# Tuning a nanobody against ribosomal protein bS20

The target is bS20, a protein of the small ribosomal subunit, here from a Clostridiales bacterium. The binder is a 122-residue nanobody, numbered sequentially rather than by an antibody scheme.

Target sequence: MPNIVSAKKRVQVAKIKTLRNNMIRSSYKSAIRKFEEALLTKDLNLVETNFKNAISKIDKAKSKGVLKANTAARKKATLARKLNNNAK

Starting nanobody: QVQLQESGGGLVQAGGSLRLSCAASGTISNIFGMGWYRQAPGKERELVASIYFDVLEDYADSVKGRFTISRDNAKNTVYLQMNSLKPEDTAVYYCAVGVLFSGDGIRIIAYWGQGTQVTVSS

The site is mostly helical, with hydrophobic target residues such as Leu44, Val47, Phe51 and Leu83 among polar ones such as Glu48, Lys52 and Asn84. Loops contribute Thr41 to Asp43 and Asn86 to Lys88. All structures and binding effects here are computed and would need checking by experiment.

Each step mutates the incumbent, the best design so far, and only a predicted improvement is carried forward.

## Step 1: I106M

What I106M does to predicted binding is weaken it sharply. In CDR3, Ile106 nestles among the target's Leu39, Thr41, Lys42, Leu44 and Val47. The methionine variant cannot be placed reliably, so a poor fit for the longer side chain is only a guess.

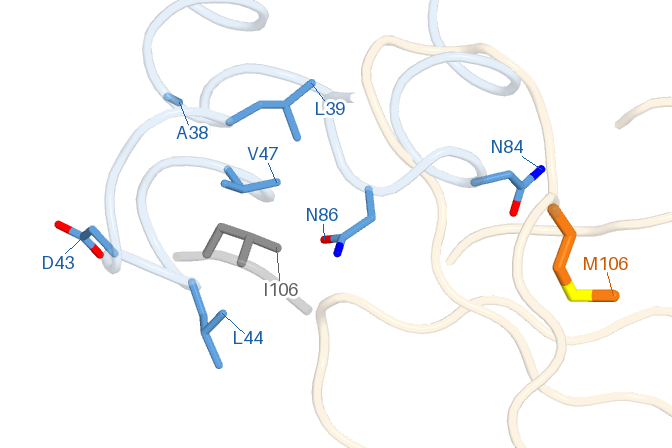
I106M laid onto the earlier pose near target Leu39, Leu44 and Val47, with the old side chain gray, the new one orange and the target blue. Only one of the repeated predictions is pictured each time, with dashes for its possible hydrogen bonds; the text goes by what most predictions agree on, which may be fewer bonds.

## Step 2: I106L and R107K

Against the incumbent, I106L with R107K likely ties on predicted binding. Leu106 keeps only Leu39 and Leu44 as target partners, and Lys107 gives up arginine's faint contact with target Asn86. The contacts don't explain why these losses cost so little, and the starting design stays.

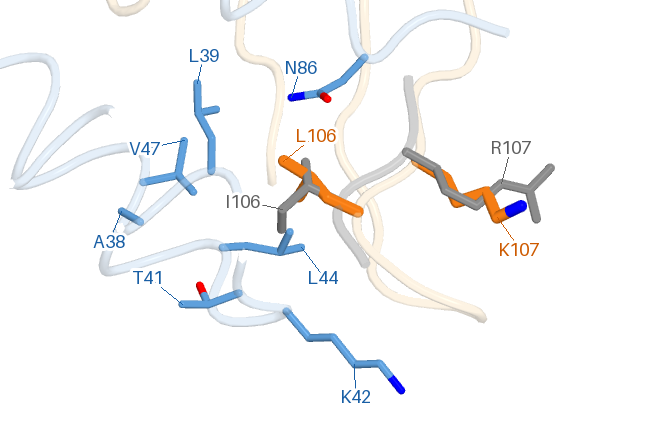
I106L and R107K beside target Leu39, Leu44 and Asn86.

## Step 3: S102P

Flag on S102P: possible no-op for predicted affinity. Proline in CDR3 still touches target Leu44 but lacks serine's hydrogen bond to the target's Lys42 backbone. The binder's Ile106 also loses its bond to target Asn86, so neither bond seems essential here.

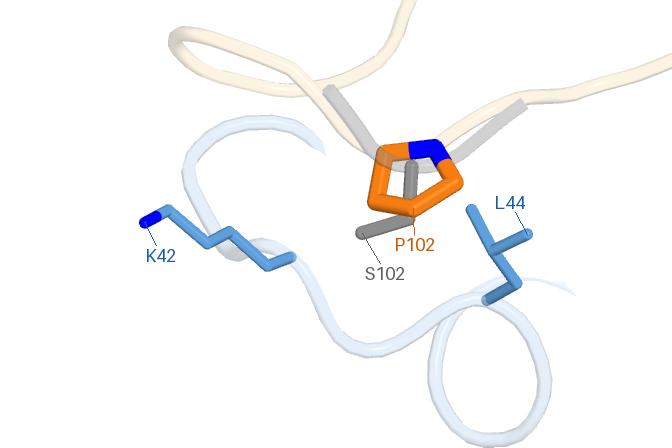
S102P with target Lys42 and Leu44.

## Step 4: A110T

Predicted affinity for the A110T variant goes up. Neither residue at this CDR3 position touches the target consistently, so the contacts offer no explanation. Threonine favors extended backbones and might steady the loop's base. This variant becomes the incumbent.

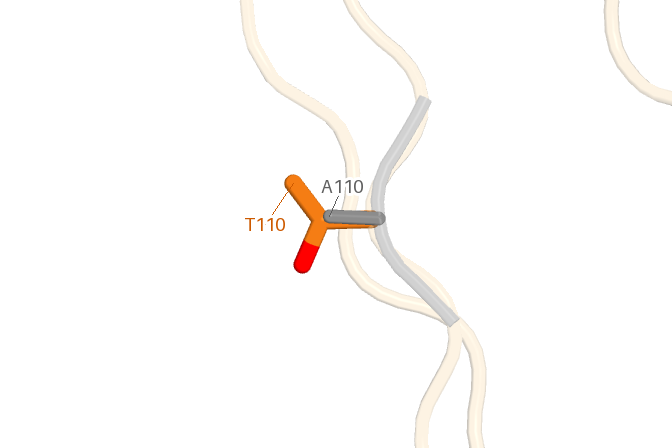
A110T, with no target residue close enough to draw.

## Step 5: F53E

Swap in F53E and the nanobody ends up a much weaker binder in the prediction. Phe53 in CDR2 lies against the target's Glu48, Phe51 and Leu83, while the variant finds no dependable placement. Glutamate plausibly suffers from losing the ring and bringing a negative charge near Glu48.

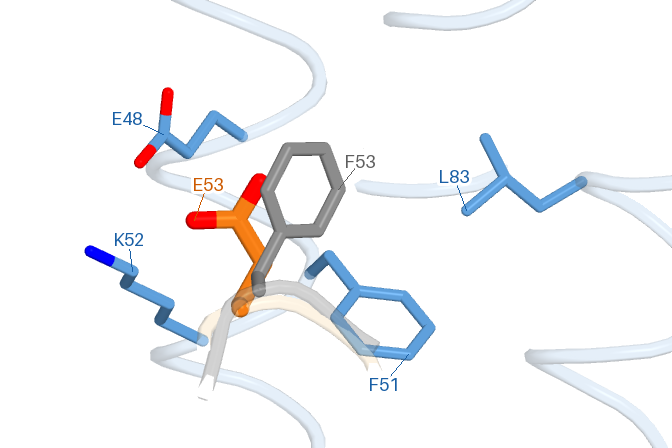
F53E laid onto the earlier pose by target Glu48, Phe51, Lys52 and Leu83.

## Step 6: N30K and I106V

By the model's reckoning, the N30K and I106V variant binds more strongly than the incumbent. In CDR1, Asn30 touches only target Leu44. Lysine keeps that contact and adds a hydrogen bond to target Asn45 and a salt bridge with target Glu48.

The shorter Val106 stays against the target's Lys42, Leu44 and Val47, while its backbone keeps a bond to Thr41 and adds bonds to Leu39 and Asn86. Charge pairing and a closer loop could both help, and both mutations carry forward.

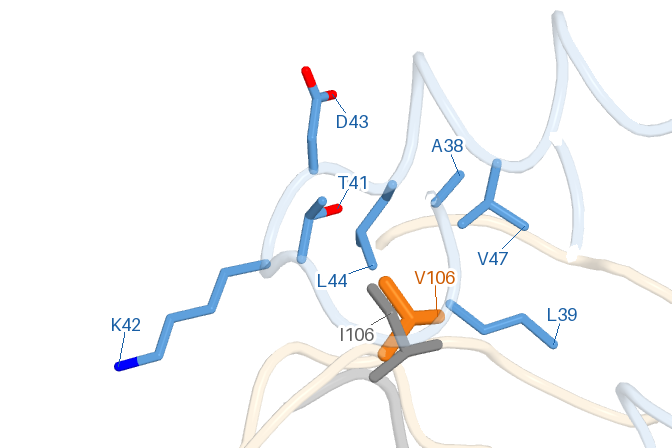
I106V among target Leu39, Thr41, Lys42, Leu44 and Val47.

## Step 7: F53L and F101Y

What F53L with F101Y does to modelled binding is weaken it. Leu53 retains phenylalanine's target partners, Glu48, Phe51 and Lys52. In CDR3, Phe101 rests on target Lys88, whereas tyrosine only grazes target Leu44, and the binder's Ile108 loses its backbone bond to target Asn86. This step cannot apportion the loss between the mutations.

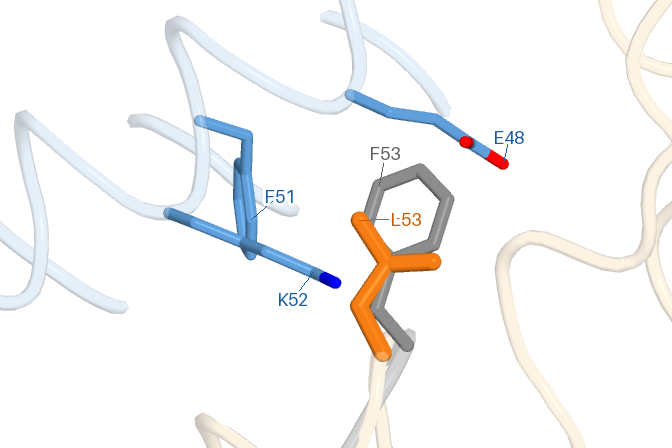
F53L against target Glu48, Phe51 and Lys52.

## Step 8: I108Y

Against the incumbent, I108Y likely loses on predicted binding. Tyrosine hydrogen-bonds to target Asn84 but gives up isoleucine's contact with target Ala87 and its backbone bond to Asn86. Other CDR3 residues let go of target Lys42 and Lys88, suggesting that the bulky ring displaces the loop.

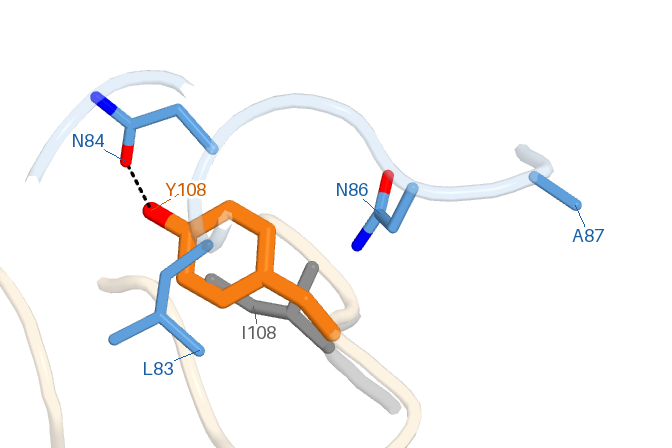
I108Y near target Asn84, Asn86 and Ala87.

## Step 9: V55L

Flag on V55L: possible large loss of predicted affinity. Val55 in CDR2 meets the target's Phe51, Lys52 and Ile55. Leucine loses Phe51, as does the binder's Phe32, and new contacts elsewhere evidently fail to compensate. The spot seems to need valine's compact shape as well as its hydrophobicity.

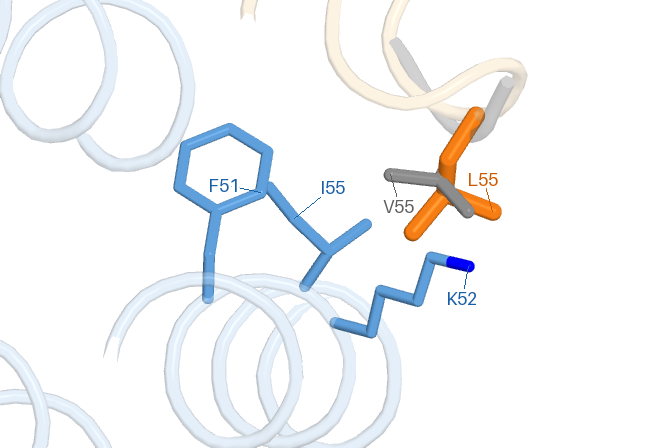
V55L with target Phe51, Lys52 and Ile55.

## Step 10: S102A

Predicted affinity for the S102A variant goes up. Alanine stays against target Lys42 without serine's hydrogen bond to its backbone. Given the earlier tie with proline, the hydroxyl looks dispensable, and it may cost more to strip of water than its bond repays. Ala102 joins the incumbent.

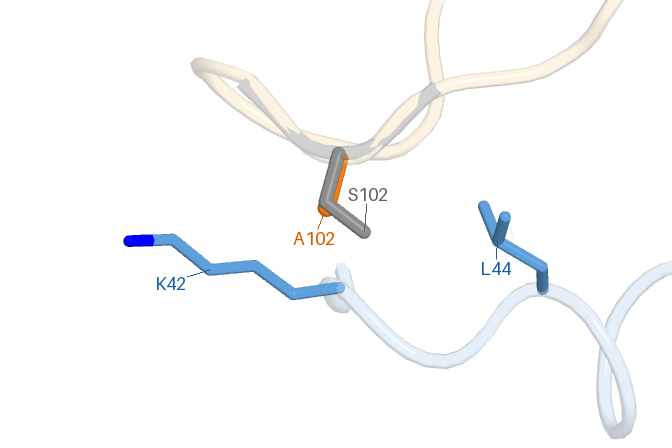
S102A beside target Lys42 and Leu44.

## Step 11: F101Y

Swap in F101Y alone and the nanobody ends up a weaker predicted binder. As in step 7, the ring leaves target Lys88 to skim Leu44, and the binder's Ile108 loses its bond to target Asn86. The added hydroxyl apparently unsettles CDR3, so that earlier loss need not come from F53L.

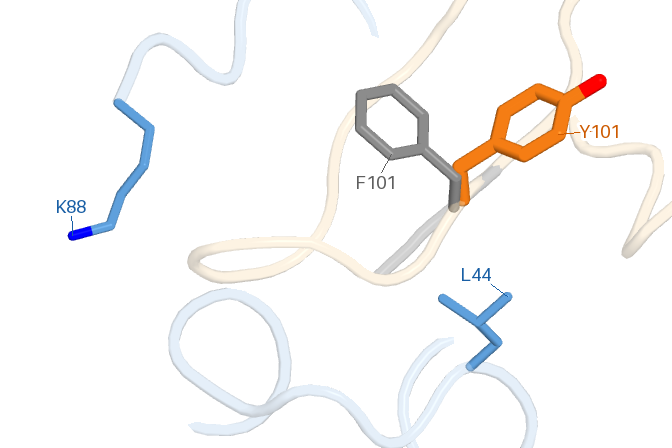
F101Y with target Leu44 and Lys88.

## Step 12: Y52F, L100R and G103V

By the model's reckoning, the Y52F, L100R and G103V variant binds more weakly than the incumbent. The whole pose shifts, with CDR2 residue 52 leaving the target's Phe51, Ala80 and Asn84 for Lys42, Leu44 and Val47.

In CDR3, Arg100 gives up target Leu44 and bonds to Asn84, while Val103 loses glycine's slight touch on target Lys42. The binder's Lys30 also loses its packing. Tyr52's hydrogen bond to Asn84 may anchor the pose, but no mutation is isolated.

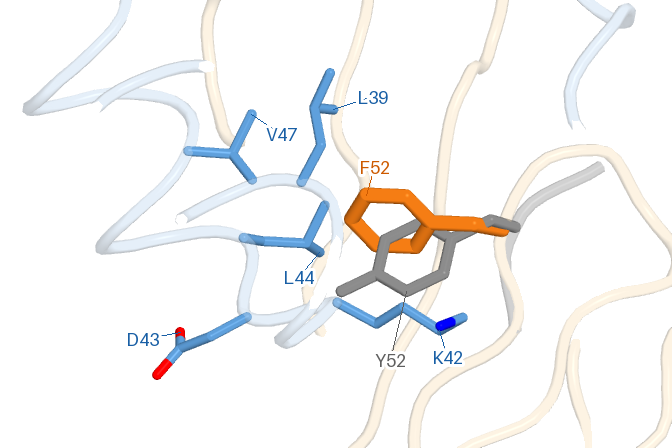
Y52F near target Lys42, Leu44 and Val47, with the old binder laid onto the new pose.

## Step 13: G103E

What G103E does to computed binding is weaken it. Like glycine, glutamate merely brushes target Lys42, forming no salt bridge, and the binder's Phe101 slips off target Lys88. The loop may need glycine's backbone freedom, which would also fit the loss involving valine.

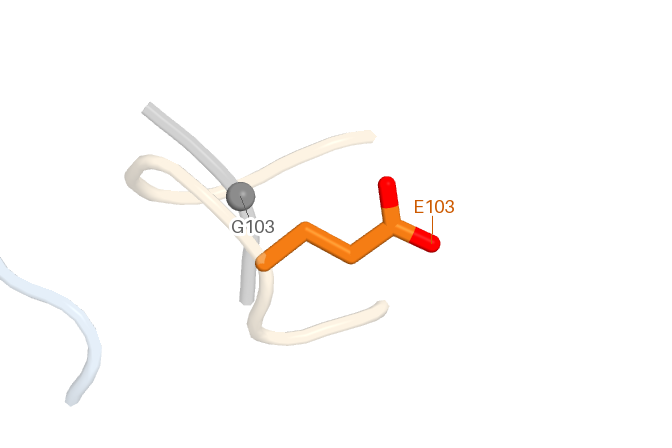
G103E, with no target residue near enough to show.

## Step 14: G33R, D104E and I108S

Against the incumbent, G33R with D104E and I108S likely wins on predicted binding. In CDR1, arginine hydrogen-bonds to target Asn84, where glycine makes no lasting contact. Ser108 trades isoleucine's packing and its bond to target Asn86 for hydrogen bonds to the target backbone at Leu83 and Asn84. Residue 104 stays clear of the target either way.

Polar partners plausibly suit this helix end, though credit cannot be divided. All three mutations carry forward.

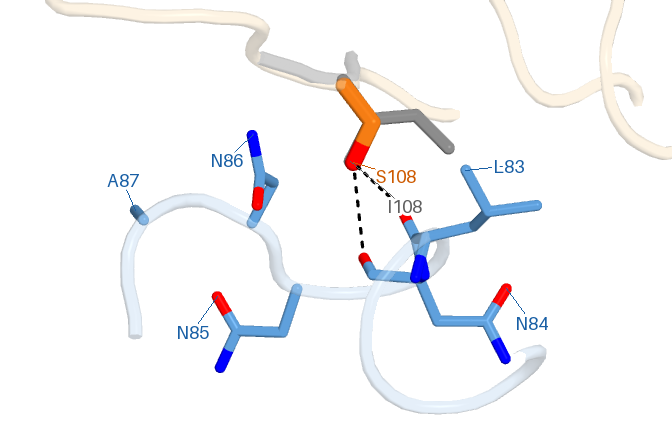
I108S beside target Leu83, Asn84, Asn86 and Ala87.

## Step 15: F32T and F53M

Flag on F32T with F53M: possible large loss of predicted affinity. Thr32 in CDR1 keeps target Leu83 but loses Asn84, and Met53 exchanges target Lys52 for Leu83. The binder's Tyr52 loses its bond to target Asn84, and its Asp54 loses a salt bridge with target Lys52. Removing both rings may undermine the surrounding interactions.

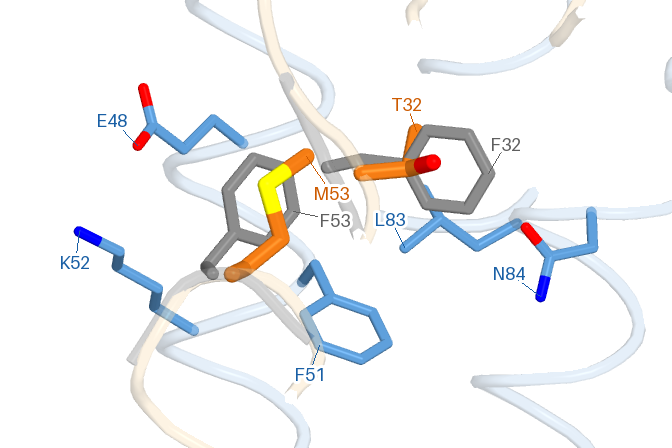
F32T and F53M with target Glu48, Phe51, Lys52, Leu83 and Asn84.

## Step 16: R33I, V106I and S108V

Predicted affinity for the R33I, V106I and S108V variant goes down. Ile33 and Val108 cannot offer side-chain hydrogen bonds and only skim the region around target Asn84. Ile106 keeps target Leu44 and Val47 but loses valine's backbone bonds. The loss probably reflects these missing polar links collectively.

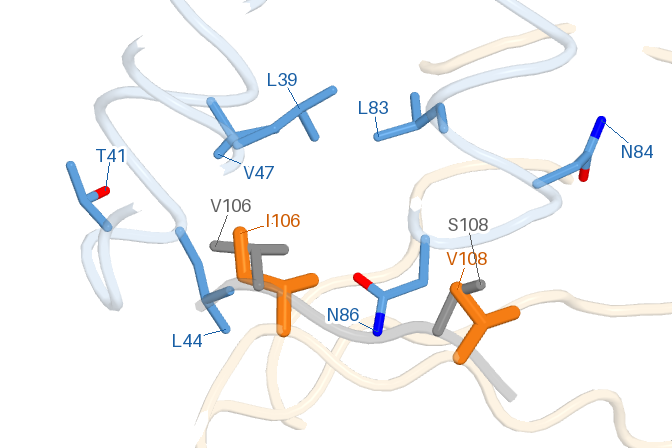
V106I and S108V near target Leu39, Leu44, Val47, Leu83 and Asn84.

## What the predictions favor

The best design comes from step 14 and carries N30K, G33R, S102A, D104E, I106V, I108S and A110T. It has a confidently modelled interface and is predicted to bind far better than the start.

Final nanobody: QVQLQESGGGLVQAGGSLRLSCAASGTISKIFRMGWYRQAPGKERELVASIYFDVLEDYADSVKGRFTISRDNAKNTVYLQMNSLKPEDTAVYYCAVGVLFAGEGVRSITYWGQGTQVTVSS

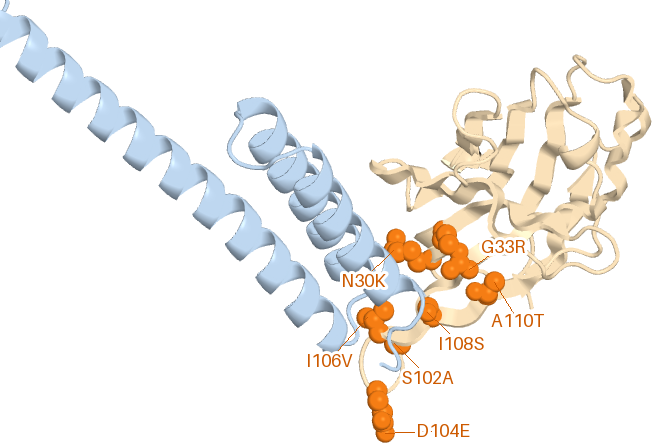
The final complex, with the target pale blue, the binder pale orange and the changed side chains as orange spheres.

The predictions favor well-fitted hydrophobic side chains at the center: the binder's Tyr52, Phe53 and Val55 around target Phe51, Phe32 on target Leu83, and Leu100 and Val106 against target Leu44 and Val47. At the edges they favor polar partners, with Lys30 facing target Glu48, Asp54 facing target Lys52, and Arg33 and Ser108 near target Asn84. Support for several of these comes only from combined mutations or modelled contacts.

Elsewhere in CDR3, they prefer Phe101, Ala102, Gly103 and Thr110. They disfavor an acid at binder position 53 and modest enlargements that look harmless, such as leucine at 55, tyrosine at 101 or methionine at 106. A bulky ring at 108 also fares poorly, even though it makes a hydrogen bond.